The surface that this binder covers runs across a helix, the exposed edge of a beta strand and an adjoining loop of its target, a NUDIX hydrolase from Kordiimonas. The binder is a miniprotein of 64 residues. All the structures here are computed, and each verdict on binding is a prediction drawn from a modelled interface, with nothing measured.

The target sequence is: MSDPKLTKRTELYAHTYLRVVEDRYDHEEEELRYLVKEDPDFSVVGAVTEGGKVLMLRQFRPGPGRFCFDMPAGMIDPGDTALETAHKELLEETGYVAAEMTLVAETYVSAYSTARKHIFLARGCTPIQAPEEEENVVAEPVLMDVEDFIALVRAEPIIDLDCALILADSLGHKLF

The starting binder sequence is: MSDDVKEVLVENGVSPDAPYRKGKAHVDGKDIRNYAVPFINKEGKKRILFVPEEAEVLFELPLN

Here is the predicted structure of the unmutated complex.
């Protein structure tokens, strides 16, 4: 069964970080119509410090409408690589530089978004500066012992659970 | 650090004797060994330059 063919994309809404399109596809003499979020890809980083602690963020997330624990991450700008973005977002959001950065997975974010998520593991992270302040961002880095990180992943909905599970596995903890 | 890498540093306004951090990346089946080199550019702004052992620039990021 071959993929349906995209025949038309119509922009319905566009604002700085939110773009919605209607996509029309031809499939076996039928027209399919979808609302799709047109999102850039992004990089996500499961990070461990040189001292063996897990480096996360506590960040207000407007979708959930609450503070969540999540992983350093950001959109890949045109012309940038996923690797460059992984380093950049780790540095900006936590102030740390990784000694080792490994691409371990790529996955789709949502069935109705164009974005792919590029998942990295970072090891040997050491601080070089304070985290950067950014407009409309309320966040702080959090260092956790591995056991506290595992307890968190078991206890709460977190952003980017897939990255968190891969990080846990790399630390010897297969949670599921 | 090789003379070729040091030459790349100088071409980018970085001392060939600048303190650096060794690093590596594994992406798309490739291993990349690199140096991460903090420096201050000609405009007085703090930067960090990522240079692989192959002596080219991977990328450069601002510092605060």
């Amino acid at each position: 069964m071959s993929d349906p063919k995209l025949t038309k994309r119509t922009e319905l809404y566009a604002h700085t970080y939110l773009r919605v399109v209607e996509d029309r596809y031809d499939h076996e003499e039928e027209e399919l119509r979808y609302l799709v979020k047109e999102d850039p890809d992004f990089s996500v980083v499961g990070a461990v410090t040189e001292g063996g602690k897990v480096l996360m963020l506590r960040q207000f997330r407007p979708g959930p409408g609450r503070f969540c624990f999540d992983m350093p991450a950001g959109m890949i700008d045109p012309g940038d690589t996923a690797l460059e973005t992984a380093h950049k977002e780790l540095l900006e959001e936590t102030g740390y530089v990784a000694a080792e950065m490994t691409l371990v997975a790529e996955t789709y974010v949502s069935a109705y978004s164009t974005a792919r998520k590029h998942i990295f593991l970072a090891r040997g992270c050491t601080p070089i500066q304070a985290p950067e302040e950014e407009e409309n961002v309320v966040a702080e880095p959090v260092l956790m012992d591995v056991e506290d990180f595992i307890a968190l992943v078991r206890a709460e909905p977190i952003i980017d659970l897939d990255c968190a599970l891969i990080l846990a596995d790399s630390l010897g903890h297969k949670l599921f | 650090m090789s003379d070729d890498v040091k030459e790349v540093l100088v071409e980018n306004g970085v001392s060939p004797d600048a303190p650096y951090r060794k690093g590596k990346a594994h992406v798309d089946g490739k291993d990349i060994r690199n140096y991460a080199v903090p420096f201050i550019n000609k405009e007085g702004k703090k930067r960090i330059l990522f240079v692989p052992e192959e002596a080219e620039v991977l990328f450069e990021l601002p510092l605060n």

At the outset, the binder's first strand pairs with the target's edge strand, with Lys24 and His26 forming backbone hydrogen bonds to target Ala99, Met101 and Leu103. Binder Phe50, Phe59 and Leu61 lie against the helix, which presents Leu83, Glu84, His87, Lys88 and Leu91. The binder's last two residues reach the target loop around Gln129. Each variant below carries one edit to the binder and is compared with the parent sequence, meaning the best design up to that point.

What is the expected effect of p.Asn34Tyr on binding? It is expected to enhance binding greatly. Asn34, on the binder's second strand, has no steady contact with the target, whereas tyrosine forms a hydrogen bond to target His87. The longer side chain probably spans a gap that asparagine cannot, bringing a hydroxyl to an imidazole ring that can donate or accept such a bond. This variant becomes the parent sequence.

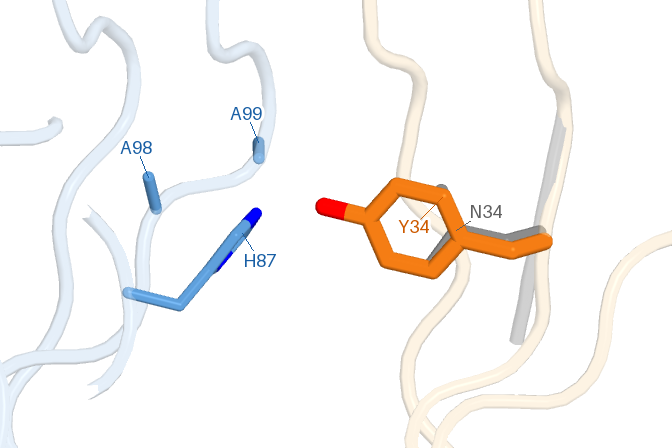
The p.Asn34Tyr edit beside target His87, Ala98 and Ala99, with the old side chain in gray, the new one in orange and target residues in blue. These views use one predicted model apiece and draw its polar contacts as dashes; the description keeps to bonds found in a majority of the models.

Does p.Leu61Asn compromise recognition of the target? Yes, predicted recognition is severely compromised. Leu61, on the fourth strand, rests against target His87, Lys88 and Leu91, and with asparagine there the binder has no reliable modelled position. A small polar amide is likely a poor cover for the nonpolar surface formed by a leucine and the carbon stem of a lysine. Leu61 stays.

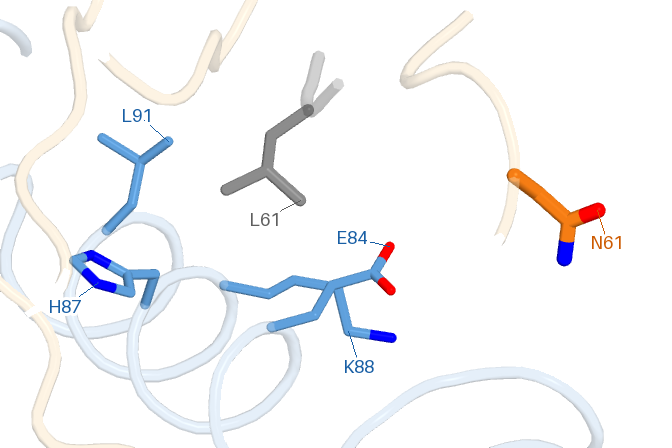
The p.Leu61Asn variant laid onto the parent's pose, near target Glu84, His87, Lys88 and Leu91.

Is binding to the target worse or better with p.Lys24Pro? Much worse, by prediction. In the parent sequence, Lys24 makes backbone hydrogen bonds with target Ala99 and Met101, while its side chain lies along target Glu100 and forms a salt bridge with it. The proline variant yields no trustworthy arrangement of the complex. Proline lacks both the charge and the backbone amide hydrogen, and its ring restricts the chain, so it probably disrupts the strand pairing. The edit is dropped.

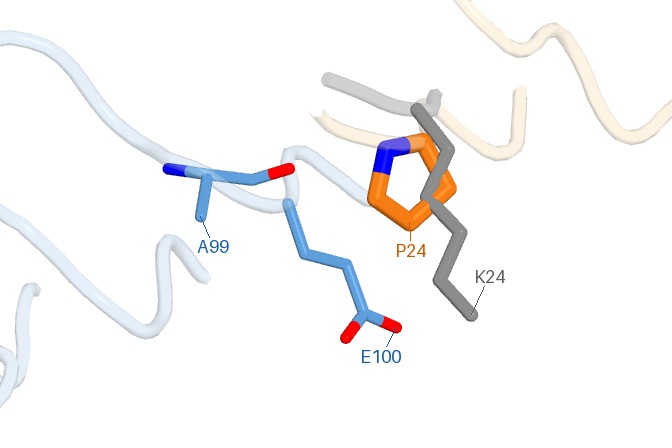
The p.Lys24Pro edit next to target Ala99 and Glu100.

Briefly, what does p.Leu63Glu do to binding? It impairs predicted binding heavily. Leu63, in the binder's tail, leans on target Leu91, and with glutamate in its place the binder cannot be positioned with confidence. Burying a carboxylate against a hydrocarbon side chain means giving up water for little in return, a plausible source of the loss. The parent sequence keeps its leucine.

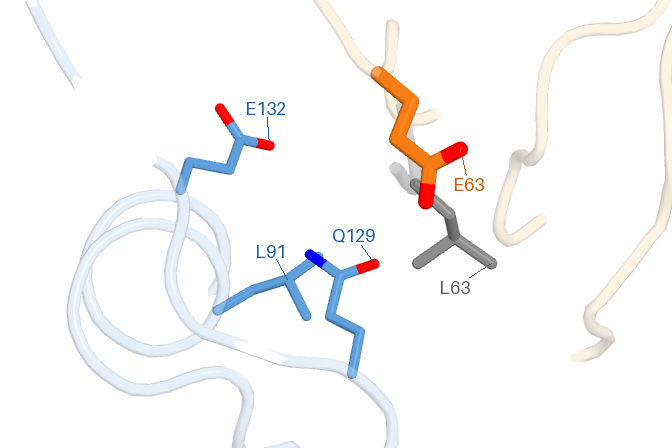
The p.Leu63Glu variant superimposed on the parent's pose, with target Leu91, Gln129 and Glu132.

Does p.Leu61Phe weaken or strengthen the binder's grip on the target? It weakens the modelled grip considerably. Phenylalanine keeps the leucine's contacts with target His87, Lys88 and Leu91 and adds Glu84, while binder Tyr34 now also presses against His87. These contacts do not explain the loss. A broad, rigid ring may fit less comfortably than a branched side chain, so touching more residues need not mean fitting better. The variant is set aside.

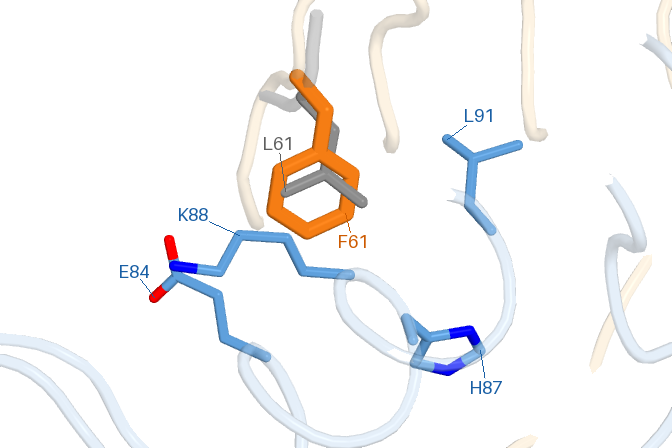
The p.Leu61Phe edit among target Glu84, His87, Lys88 and Leu91.

How is p.Gly23Ile expected to affect binding? It is expected to enhance it. Gly23, on the first strand, only grazes target Ala99, whereas isoleucine reaches His87 on the helix. Two more contacts appear, binder Ala25 with target Met101 and binder Tyr34 with target His87. Isoleucine probably fills space that glycine leaves empty, and its branched side chain also suits a beta strand. It joins Tyr34 in the parent sequence.

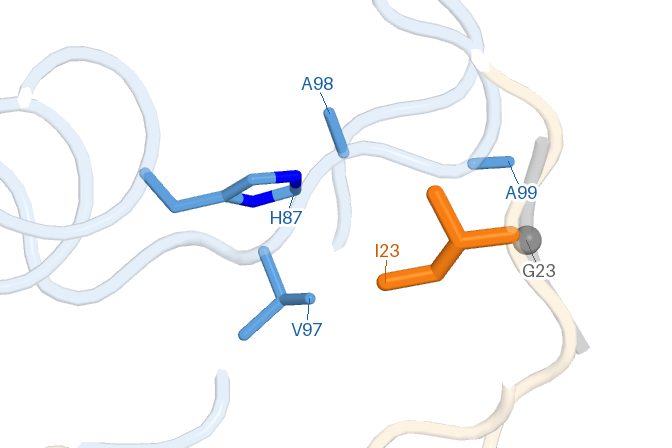
The p.Gly23Ile edit with target His87, Val97, Ala98 and Ala99.

Is recognition of the target compromised by p.Val57Ile? No, predicted recognition is essentially unaffected. Position 57 lies in a binder loop, and neither valine nor isoleucine keeps up a contact with the target. One extra carbon away from the interface seems to make little difference, and Val57 is retained.

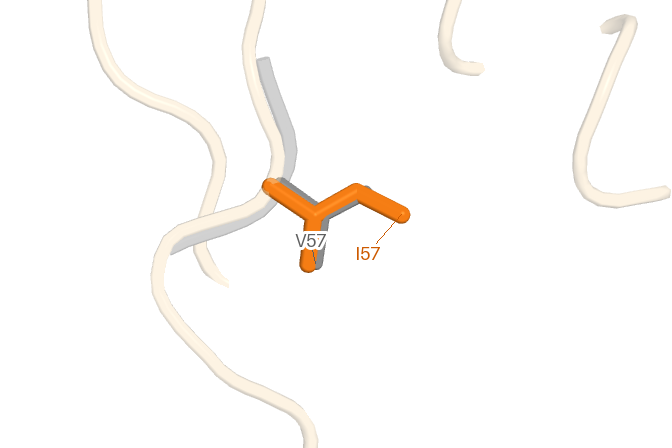
The p.Val57Ile edit, with no target residue close enough to be drawn.

With p.Phe50Gln, is binding worse or better? The prediction is far worse. Phe50, on the third strand, sits against target His87, and the glutamine variant has no dependable docked arrangement. A flexible amide presumably cannot replace the broad nonpolar face that phenylalanine offers the histidine ring, and the edit may also loosen the binder's own packing. Phe50 remains.

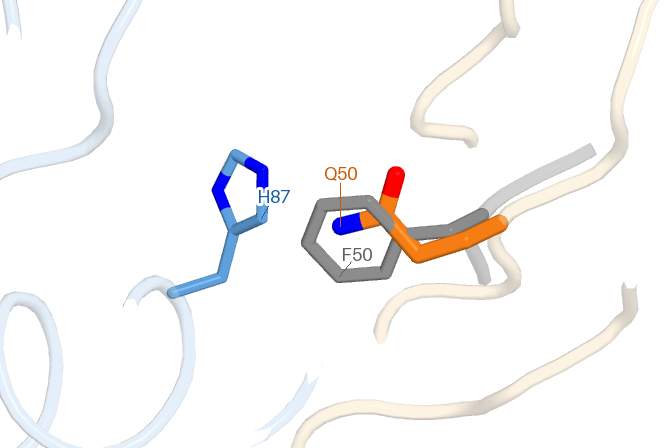
The p.Phe50Gln edit beside target His87.

In short, what about p.Phe59Ser and binding? The edit sharply impairs predicted binding. Phe59, on the fourth strand, covers target Glu84 and His87, roughly one helical turn apart. With serine, the way the two proteins meet becomes uncertain. Losing the ring likely removes a nonpolar surface shaped to lie along this part of the helix. The parent sequence is unchanged.

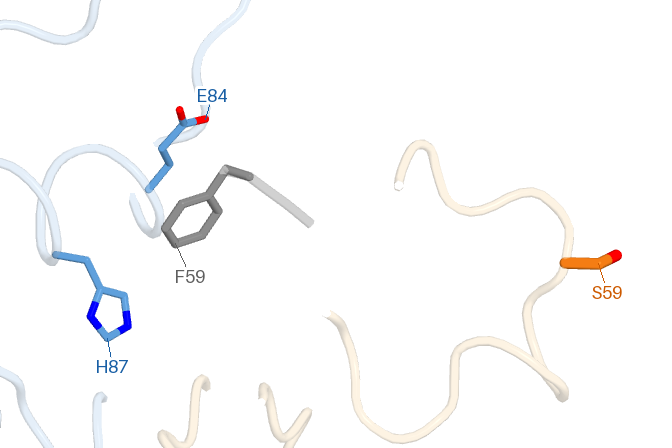
The p.Phe59Ser variant placed on the parent's pose, near target Glu84 and His87.

Is the grip on the target weakened or strengthened by p.Asp31Leu? Neither, the computed grip is about the same. At this position on the second strand, neither aspartate nor leucine makes a lasting target contact. Elsewhere, binder His26 comes to lie against target Glu100 and forms a hydrogen bond with it, but this brings no evident benefit. The edit is not carried forward.

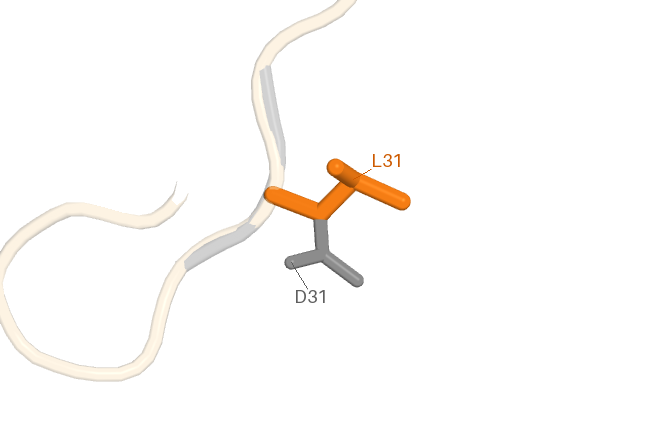
The p.Asp31Leu edit, with no target residue near enough to show.

What effect on binding should we expect from p.Leu63His? It is expected to diminish binding greatly. In the current parent sequence, Leu63 touches target Leu91 and Gln129, linking the helix and the loop. Histidine leaves the binder without a convincing placement. Since histidine is usually uncharged, the earlier trouble with glutamate probably goes beyond charge, and the site appears to favor a nonpolar side chain. Leucine is kept.

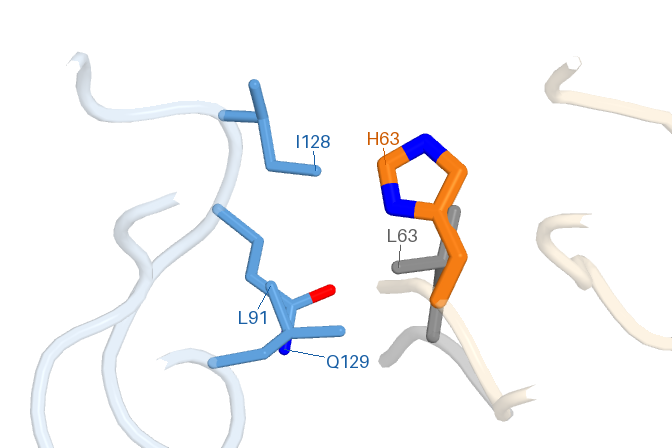
The p.Leu63His edit with target Leu91, Ile128 and Gln129.

Does p.Asn64Thr compromise recognition? No, recognition is predicted to stay much as it is. Asn64, the binder's last residue, makes a backbone hydrogen bond to target Gln129, rests against Gln129 and Glu132, and forms a hydrogen bond to the backbone of target Ala130. Threonine keeps the backbone bond and the Glu132 contact but loses the other two. Those may count for little at a chain end, where water can readily take their place. With no gain, Asn64 stays.

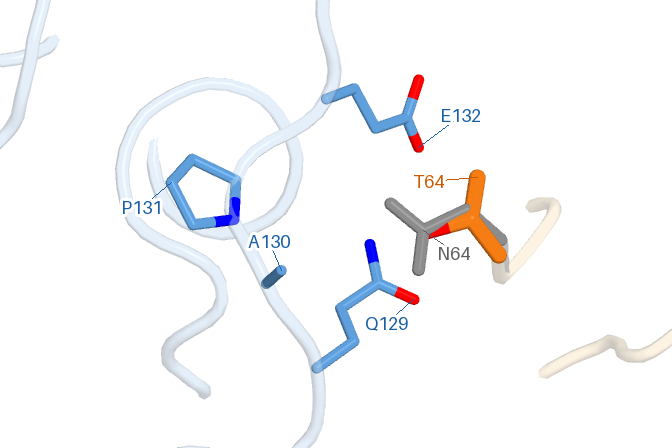
The p.Asn64Thr edit alongside target Gln129, Ala130, Pro131 and Glu132.

Does the binder fare worse or better with p.Leu63Gln? Its predicted binding is much worse. Glutamine preserves the leucine's contact with target Gln129 but loses the one with target Leu91. Binder Ile48 now touches Leu91, apparently without making up the difference. Together with the glutamate and histidine variants, this suggests that the value of position 63 lies in nonpolar contact with Leu91. The edit is discarded.

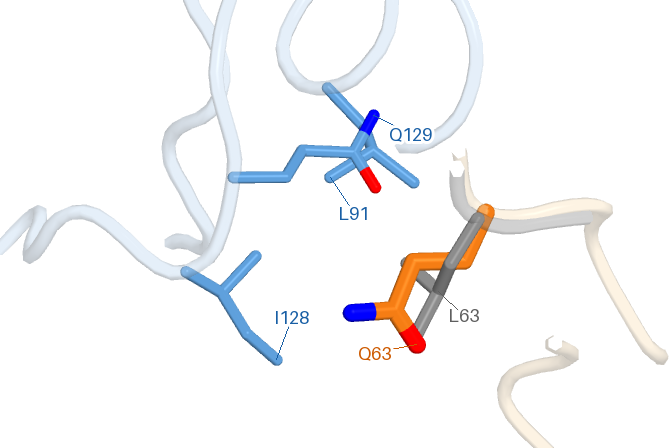
The p.Leu63Gln edit near target Leu91, Ile128 and Gln129.

Briefly, how does p.Phe59Arg bear on binding? It impairs predicted binding severely. The phenylalanine's contacts with target Glu84 and His87 give way to a complex with no well-supported arrangement. Arginine could in principle pair with Glu84, but no such pairing can be established here. As small serine and long, charged arginine both fare badly, the nonpolar ring seems to be what this spot favors. Phe59 is retained.

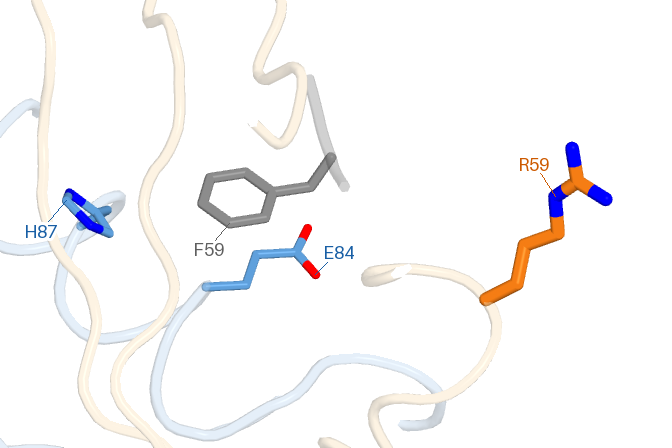
The p.Phe59Arg variant overlaid on the parent's pose, with target Glu84 and His87.

Does p.Ile23Tyr loosen or tighten the grip on the target? It loosens the predicted grip a great deal. Ile23 nestles against target His87, but with tyrosine the binder finds no assured position. Glycine, isoleucine and tyrosine together suggest a space of limited size, which the first leaves empty, the second fills and the third overcrowds. Ile23 remains in the parent sequence.

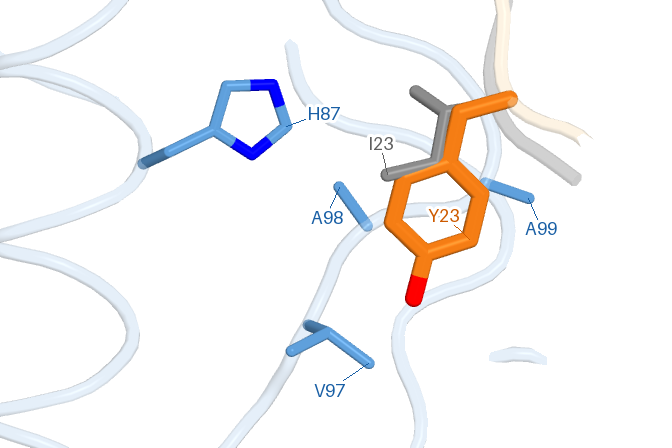
The p.Ile23Tyr edit among target His87, Val97, Ala98 and Ala99.

What is p.Pro52Ser expected to do to binding? It is expected to enhance it. Neither proline nor serine at this third-strand position has a steady contact with the target, so the contacts do not account for the gain. One possibility is that a less constrained backbone helps the strand carrying binder Phe50 to settle. Ser52 enters the parent sequence, alongside Ile23 and Tyr34.

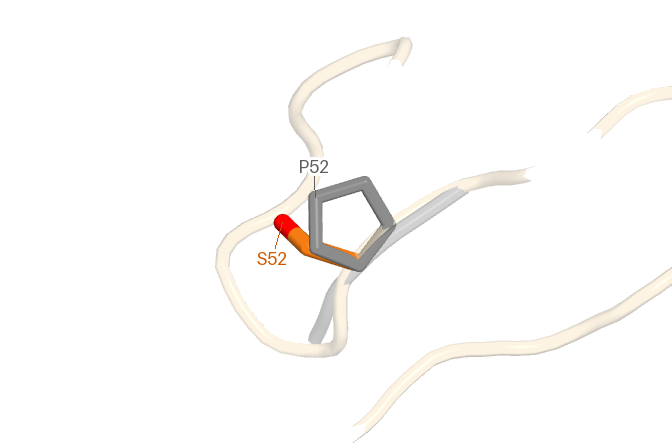
The p.Pro52Ser edit, with no target residue within drawing distance.

Does recognition of the target suffer with p.Leu61Tyr? Yes, predicted recognition is compromised. Tyrosine keeps the contacts with target Lys88 and Leu91, loses His87, and reaches target Glu92, which it both touches and hydrogen bonds. That bond may be why the setback is milder than with phenylalanine, although the two variants have different parents. Leucine outperforms the smaller amide and both larger rings, which points to a preference for its shape as well as its nonpolar character. Leu61 is kept.

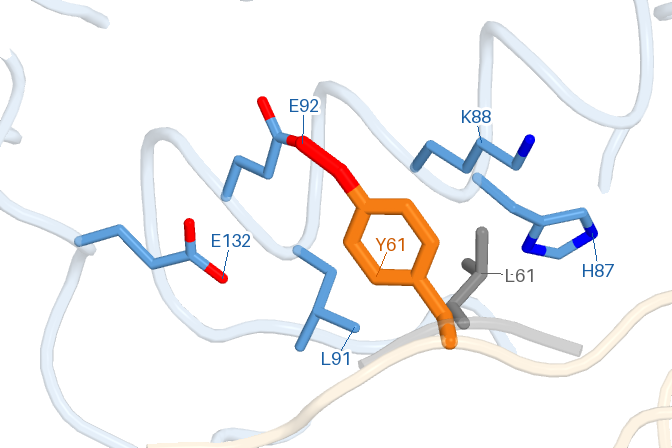
The p.Leu61Tyr edit with target His87, Lys88, Leu91, Glu92 and Glu132.

Is binding worse or better with p.Lys24Arg? Neither, predicted binding is about unchanged. Arginine preserves the backbone hydrogen bonds with target Ala99 and Met101, and forms a salt bridge with target Glu100, which the lysine lies against. Set beside the proline variant, this suggests that the position tolerates another long, basic side chain so long as the strand pairing survives. Lys24 stays.

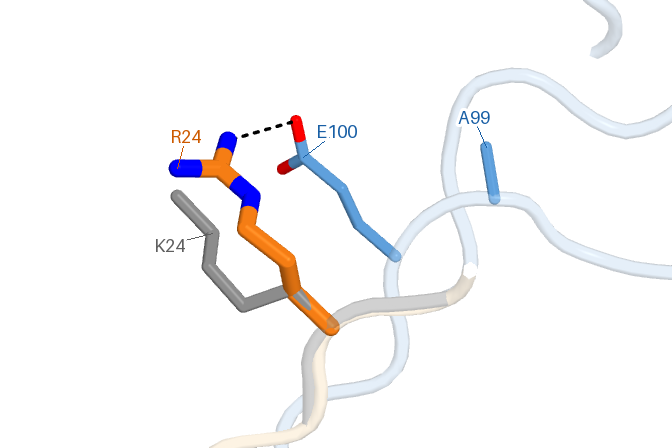
The p.Lys24Arg edit next to target Ala99 and Glu100.

The best design overall carries p.Gly23Ile, p.Asn34Tyr and p.Pro52Ser. It is predicted to bind far better than the starting design, and its interface is modelled with confidence.

Its sequence is: MSDDVKEVLVENGVSPDAPYRKIKAHVDGKDIRYYAVPFINKEGKKRILFVSEEAEVLFELPLN

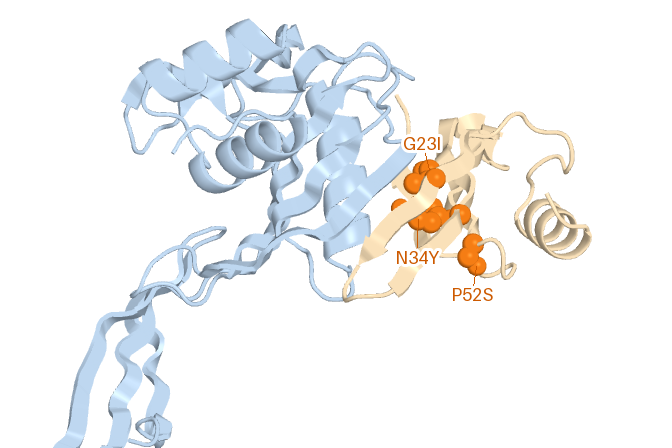
The whole final complex, with the target in pale blue, the binder in pale orange and the side chains that differ from the start as orange spheres.

For this target, the predictions favor a binder that pairs with the edge strand while fitting closely around the helix, especially His87. The pairing runs through the backbone of binder positions 24 and 26 to target Ala99, Met101 and Leu103, with lysine or arginine at 24 beside target Glu100. Around the helix, the favored binder side chains are a medium-sized, branched isoleucine at 23, a tyrosine at 34 that can hydrogen bond to target His87, and phenylalanines at 50 and 59. Leucines at 61 and 63 cover target Leu91. Away from the contact surface, serine is preferred to proline at 52, while the substitutions tried at 31, 57 and the terminal position 64 make little difference.

The predictions count against proline at 24 in the paired strand, polar or charged replacements at 50, 59, 61 and 63, and aromatic rings at 23 and 61, even where a ring brings a new contact or hydrogen bond.